# Mutating a nanobody against a putative nickel-responsive regulator

The target was a bacterial putative nickel-responsive regulator.

Target sequence: MLKRFTISMDEKLLDDFDTYISQQRYVNRSEAVRDLIRSALVNTEWQDDKPVMGVISLVYDHHKPKLQEKLTEVQHDYHHQVISSTHVHMDHYNCLEVIIVKGKAESIIELTNNMQSLRGVRNCKLAMTTTGRDIH

Starting nanobody, numbered sequentially rather than by an antibody scheme: QVQLQESGGGLVQPGGSLRLSCAASGFNVNIISESWVRQAPGEGREWVSSIFIRTGRTYYADSVKGRFTIARDNVKNTLYLLMDSLKSDDTAVYYCARFDARRGVLSSWGQGTQVTVSS

Folding the sequences together gives this model.
Amino acid sequence: MLKRFTISMDEKLLDDFDTYISQQRYVNRSEAVRDLIRSALVNTEWQDDKPVMGVISLVYDHHKPKLQEKLTEVQHDYHHQVISSTHVHMDHYNCLEVIIVKGKAESIIELTNNMQSLRGVRNCKLAMTTTGRDIH
Amino acid sequence: QVQLQESGGGLVQPGGSLRLSCAASGFNVNIISESWVRQAPGEGREWVSSIFIRTGRTYYADSVKGRFTIARDNVKNTLYLLMDSLKSDDTAVYYCARFDARRGVLSSWGQGTQVTVSS
Repeated sequence: MLKRFTISMDEKLLDDFDTYISQQRYVNRSEAVRDLIRSALVNTEWQDDKPVMGVISLVYDHHKPKLQEKLTEVQHDYHHQVISSTHVHMDHYNCLEVIIVKGKAESIIELTNNMQSLRGVRNCKLAMTTTGRDIH
Repeated sequence: QVQLQESGGGLVQPGGSLRLSCAASGFNVNIISESWVRQAPGEGREWVSSIFIRTGRTYYADSVKGRFTIARDNVKNTLYLLMDSLKSDDTAVYYCARFDARRGVLSSWGQGTQVTVSS
């Protein structure tokens, strides 16, 4: 059910917000406010180190010595959080790995940071989500 | 425009100490944690330490545990890395970065500060 409310704010703040809306390419003020609220709610779960779910995607050079072994070792240290992984050869030099994770938010972020820092890993990114709370 | 600025690097002897600082400007509600990452010549970046803003919990790479301490001054909006018992292997450019929940990566890198440990 859609509900409405009204916000009063200083003119300077609203002008700055309208500039932000344009820079971020939001359709209107309502969409910008809804997106900020959704982000804050998701951030609260991750900031409070609550159980969450996520998807980690990374591309790596499978010709780098022992990189595959090191990626496996790092993921094994977090095996309680790793639900599944899919490995895809993109071309002769590049592999894509997609890892579904579930568990405490800080552990998932640590896993992401460790893999992102390894030599030969490219485009390591965590898509953060919630364990079942929908925000429409 | 640079939102993060590192300082405090320098030349130090093995066993010495340094304190790195990272001053943050700007505001971003999506930042969950702040981190130090280092890059030695000819190497990829290596994650060093993180502090999670809301819980205050700290995490360290095995290579620096017991020697480095990450801390944050919320009043000054400044991140610190206290580095003790420095070794030659710690020679690198040190960067601060922030984990942005919306982007899912460490981002907003500063310019870096050089730490050199030599005998």

All structures and binding outcomes here were predicted by computer, and none was measured in an experiment.

## Trial 1: F52Y and T55S

In the nanobody's CDR2, F52 rested against target E106 and I109, and T55 hydrogen-bonded to E106. With F52Y and T55S, predicted binding was comparable to that of the starting parent. Y52 added packing and a hydrogen bond with target E110, while S55 kept the E106 bond. These conservative mutations apparently preserved the site without improving it, and neither was kept.

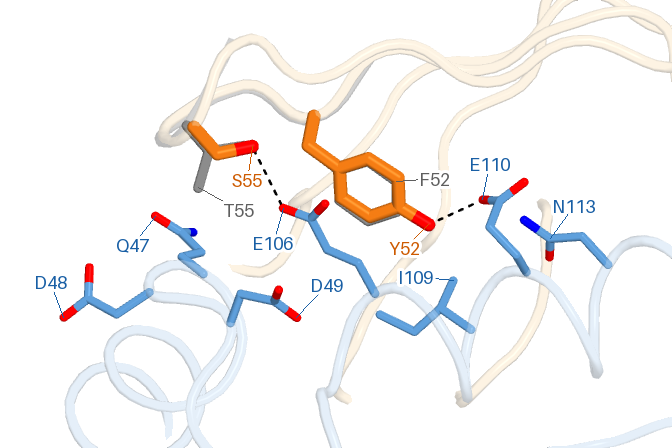
F52Y and T55S near target E106, I109 and E110, with old side chains gray, new ones orange and target residues blue. In every panel, a dashed line is a polar contact in that particular model; the text counts only contacts that most of the models share.

## Trial 2: T55S and R57N

T55S was next paired with R57N, replacing a CDR2 arginine that formed salt bridges with target D49 and E106. The pair was computed to be binding-neutral, so the parent stayed. Both new residues hydrogen-bonded to E106, and the nanobody's V29 backbone gained a bond to target Q47, perhaps offsetting the lost bridges.

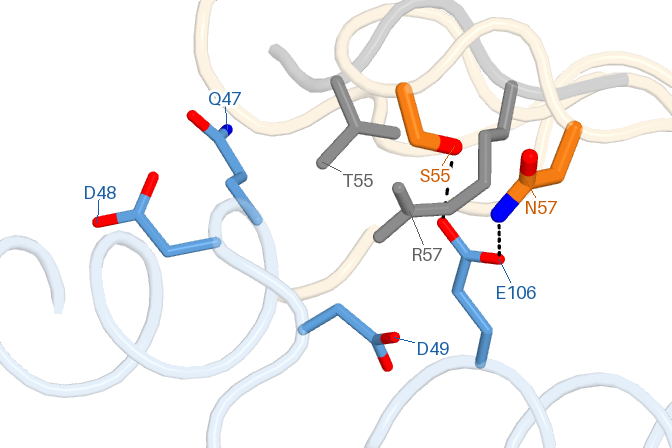
T55S and R57N beside target D49 and E106.

## Trial 3: F52E and R57Y

F52E replaced the ring lying on target E106 and I109, and R57Y removed the charge paired with target D49 and E106. The predicted call was far worse than the parent. No reliable binding pose emerged, but glutamate would plausibly be repelled by this acidic patch.

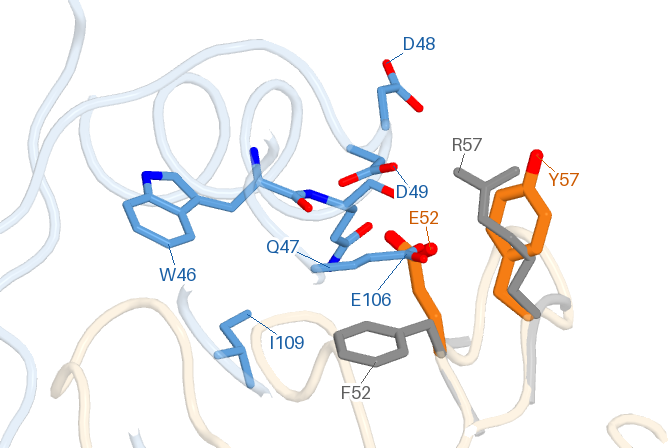
F52E and R57Y laid onto the parent's pose, near target D49, E106 and I109.

## Trial 4: F52W and R102I

F52W enlarged the same ring, while R102I removed a CDR3 salt bridge to target D35. The prediction marked the pair as strongly affinity-reducing. The variant could not be placed with confidence. Crowding by tryptophan, loss of the bridge or both may have been responsible.

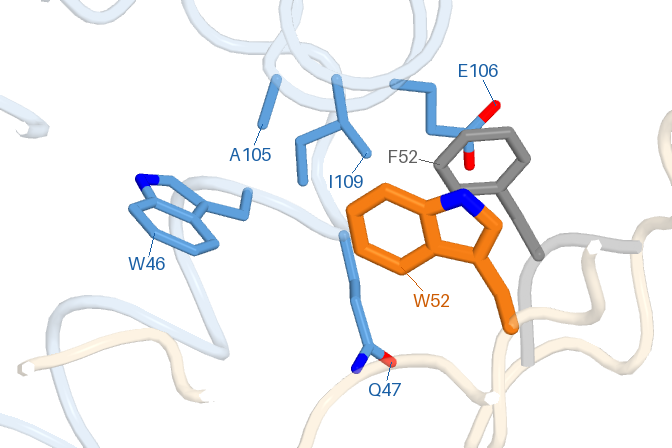
F52W near target W46, E106 and I109.

## Trial 5: S35F and S50K

S35 in CDR1 and S50 in CDR2 only grazed target N113. With S35F and S50K, modelled binding strength shrank sharply. The complex had no dependable arrangement, possibly because these positions lacked room for large side chains.

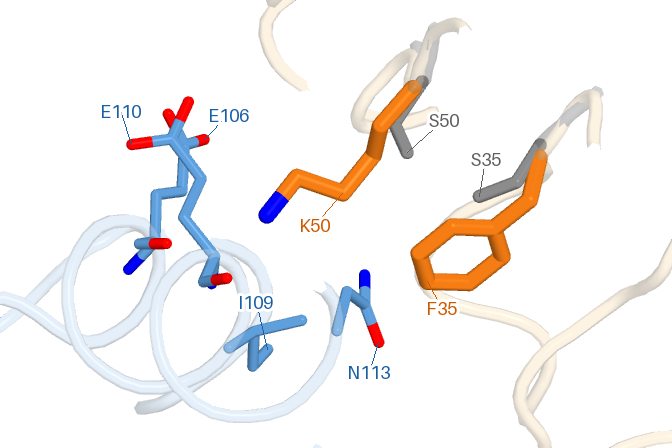
S35F and S50K laid onto the parent's pose, near target E110 and N113.

## Trial 6: R103Q and V105L

In CDR3, R103 brushed target K125 and L126, and V105 lay against K125. With R103Q and V105L, binding was expected to be better, and this variant became the parent. Both positions kept their partners, so the contacts did not explain the gain. Leucine may have fitted the lysine's hydrocarbon stem better, or glutamine may have eased charge repulsion.

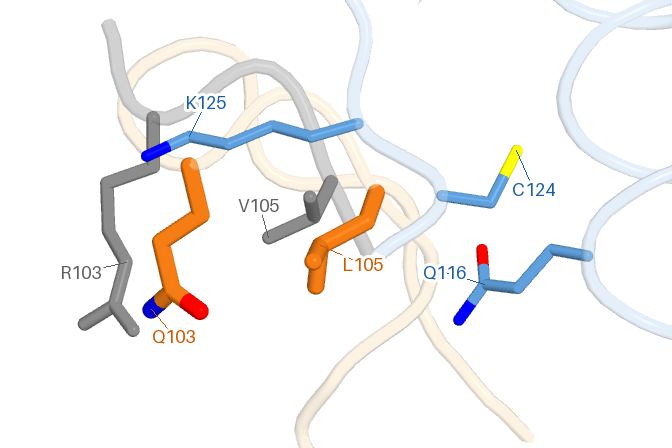
R103Q and V105L near target Q116, C124 and K125.

## Trial 7: F52H and R57I

The parent's F52 contacted target E106, I109 and E110, while R57 bridged to target D49 and E106. F52H with R57I was a large predicted loss for binding. No convincing pose was found. Histidine may have packed less well than phenylalanine, and isoleucine offered the acids no polar partner.

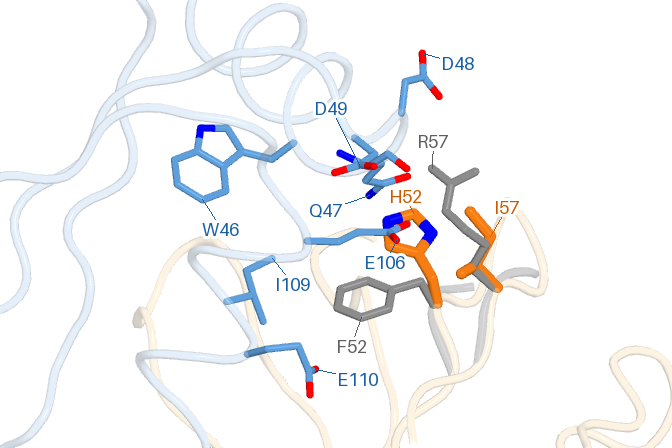
F52H and R57I laid onto the parent's pose, near target D49, E106 and I109.

## Trial 8: F52K and R54L

F52K replaced that ring again, and R54L removed a CDR2 arginine that hydrogen-bonded to target Q47 and paired with target D48. The computed verdict was far worse. The binding geometry was uncertain, though losing aromatic packing and a salt bridge together was a plausible cause.

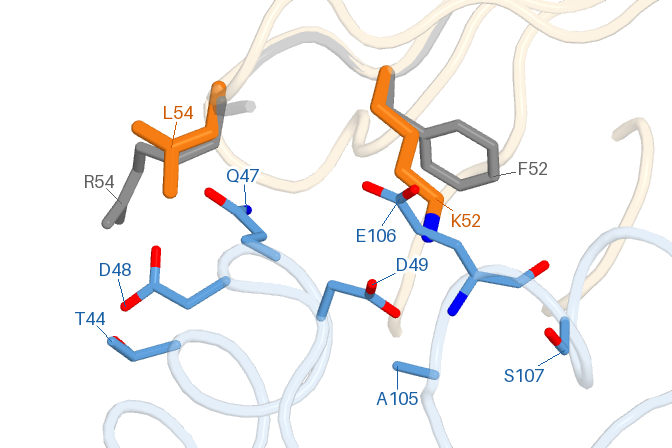
F52K and R54L laid onto the parent's pose, near target Q47, D48 and E106.

## Trial 9: R57G and G104A

R57G removed the side chain bridging target D49 and E106, and G104A altered a CDR3 glycine bonded backbone to backbone with target L126. The pair was predicted to be affinity-reducing. G57 scarcely reached E106. A104 met target L126 and M128, but nanobody F99 lost its L126 contact. The added methyl group apparently could not repay these losses.

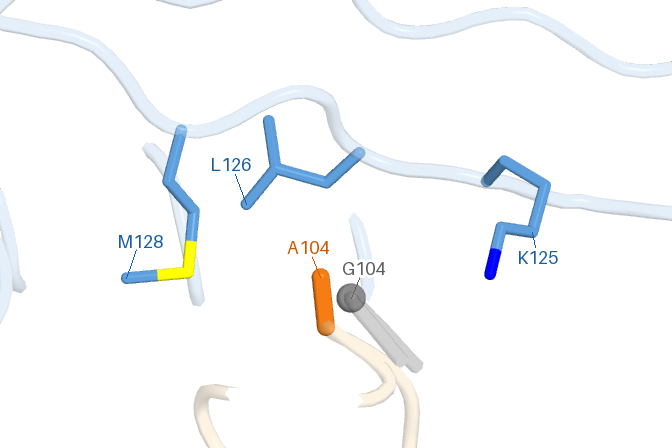
G104A beside target K125, L126 and M128.

## Trial 10: T55N and R57Y

Nanobody T55 touched target D48 and hydrogen-bonded to target E106, which R57 also engaged along with D49. For the T55N and R57Y variant, computed binding strength fell. Both replacements made only marginal contact with E106, suggesting that this acid needed a well-placed polar partner.

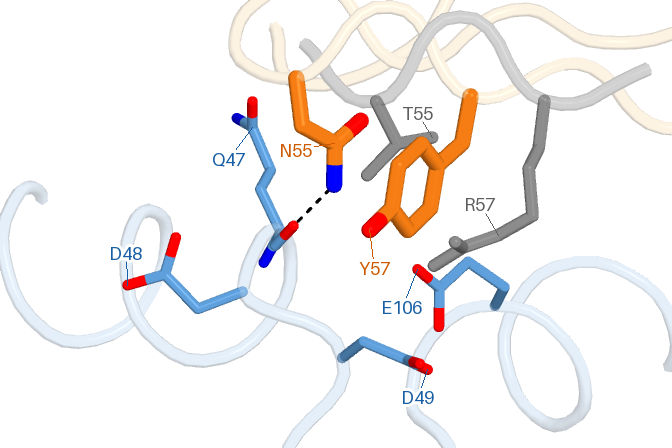
T55N and R57Y near target D48, D49 and E106.

## Trial 11: V29P and F99T

The backbone of V29 in CDR1 bonded to target Q47, and F99 in CDR3 sat against target I109, T112 and L126. With V29P and F99T, binding was predicted to be better, and both were carried forward.

T99 hydrogen-bonded to target N113, while P29 had no lasting contact. Nanobody I32 lost its packing with target I109 and M128, and G104 lost its bond to L126. The new hydrogen bond, or a loop stiffened by proline, may have outweighed these losses.

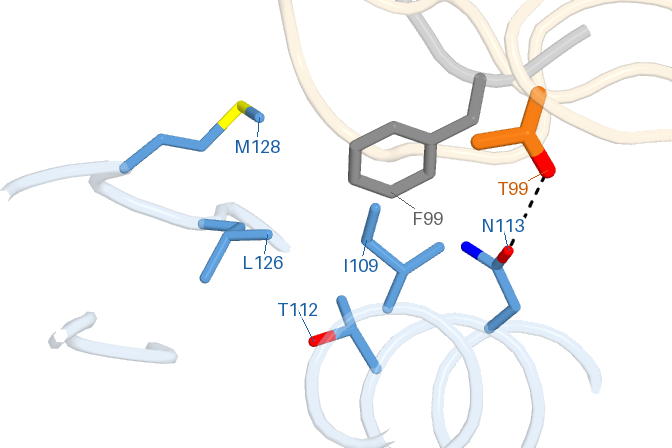
F99T among target I109, T112, N113 and L126.

## Trial 12: T55K and Q103F

In the new parent, T55 hydrogen-bonded to target E106, and Q103 skimmed target L126 and M128. T55K with Q103F was a large loss for modelled binding. K55 bonded instead to the backbone of target D48, and F103 found no stable partner, although nanobody I32 regained its lost packing. Giving up the E106 bond or exposing a hydrophobic ring could have been costly.

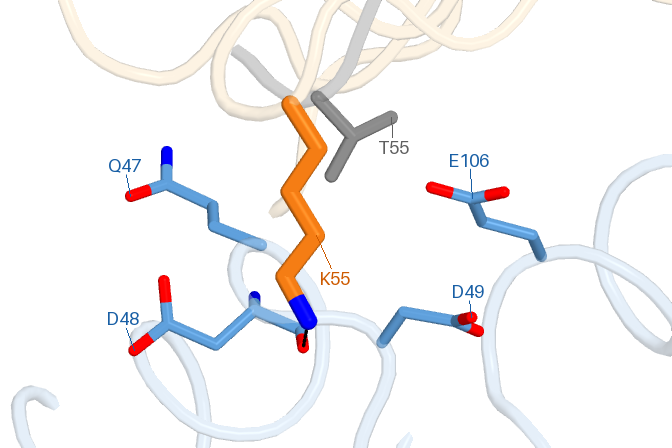
T55K near target D48, D49 and E106.

## Trial 13: I32P and L106M

I32 in CDR1 leaned on target Q47, while L106 in CDR3 contacted target N113 and Q116. For I32P with L106M, the predicted call was worse. M106 preserved leucine's contacts, but P32 made no steady ones. Nanobody R54 lost its bond to Q47, though framework W47 gained one to target S117. Proline seemed the likelier cause, but was not tested alone.

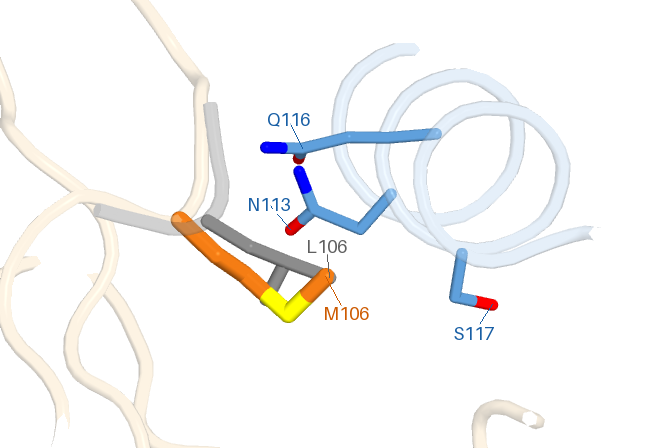
L106M beside target N113, Q116 and S117.

## Trial 14: Y59N and Q103A

Y59 in CDR2 hydrogen-bonded to target E106 and lay against E106 and E110, while Q103 hardly met target L126 and M128. Y59N with Q103A was computed to be affinity-enhancing and became the parent.

N59 retained only the E110 contact, and A103 had no steady partner. Nanobody I32 regained target I109, and R54 left target Q47 and moved its salt bridge from target D48 to D49. The smaller side chains may have let neighboring loops settle more favorably.

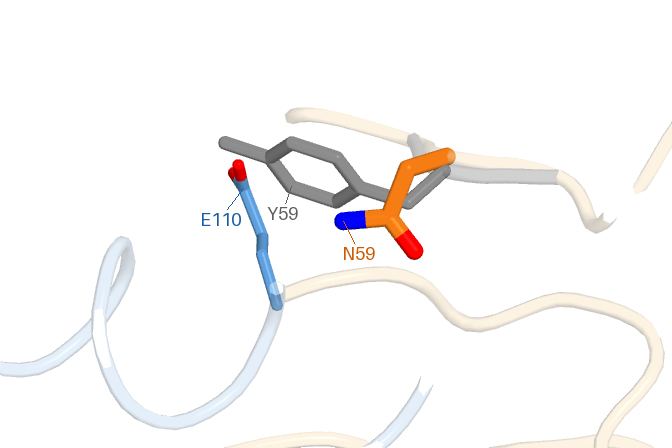
Y59N beside target E110, with the old nanobody laid onto the new pose.

## Trial 15: T55K and R102S

Nanobody T55 now only brushed target E106, as R102 did target N43. With T55K and R102S, predicted binding strength persisted, and the parent was retained. K55 formed a salt bridge with target D49 as nanobody R54 lost its own, and S102 stayed peripheral. The exchanges seemed to cancel. Unlike in trial 12, lysine displaced no E106 hydrogen bond, though its companion mutation also differed.

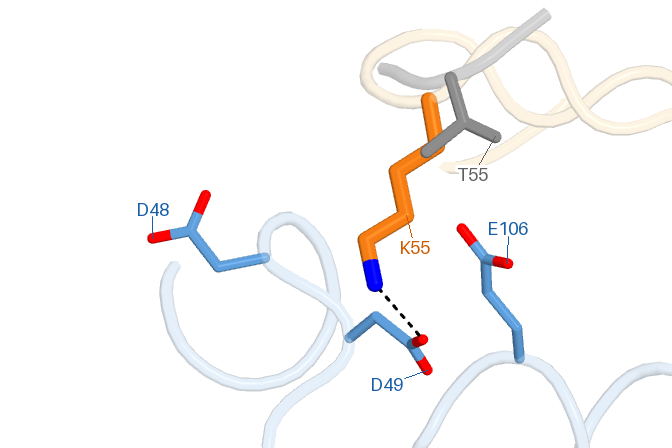
T55K beside target D48, D49 and E106.

## The resulting design

The best design came from trial 14 and was predicted to bind far better than the start, with moderate confidence in its interface. It carried V29P, Y59N, F99T, R103A and V105L.

Final sequence: QVQLQESGGGLVQPGGSLRLSCAASGFNPNIISESWVRQAPGEGREWVSSIFIRTGRTNYADSVKGRFTIARDNVKNTLYLLMDSLKSDDTAVYYCARTDARAGLLSSWGQGTQVTVSS

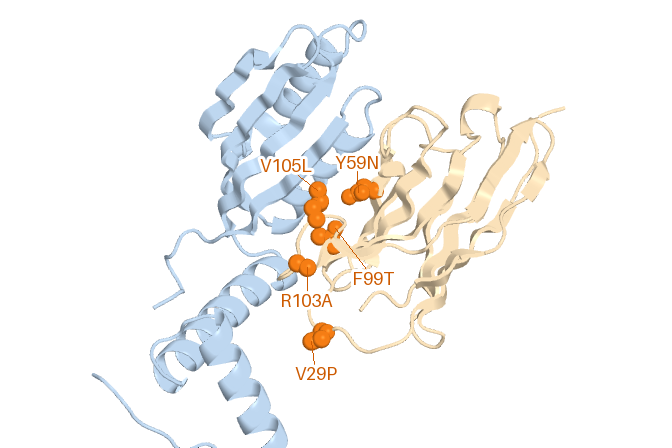
The final complex, with the target pale blue, the nanobody pale orange and side chains that differ from the start as orange spheres.

## What the predictions favored

The predictions favored phenylalanine or tyrosine at nanobody position 52, against target E106, I109 and E110. Nearby, R54 and R57 paired with target acids, although asparagine was tolerated at 57. I32 supplied hydrophobic packing, while the small hydroxyl-bearing S50 and T99 suited target N113. In the final model, framework E46 paired with target R119, and framework W47 lay along the target helix from N113 to S117.

Gains came with proline at 29, threonine at 99, asparagine at 59, glutamine or alanine at 103, and leucine at 105, which finally rested on target T112 and L126. All arrived in pairs, so none earned sole credit.

With the same caution, the predictions argued against charged residues, histidine or tryptophan at 52, glycine, isoleucine or tyrosine at 57, bulk at 35 and 50, proline at 32 and phenylalanine at 103.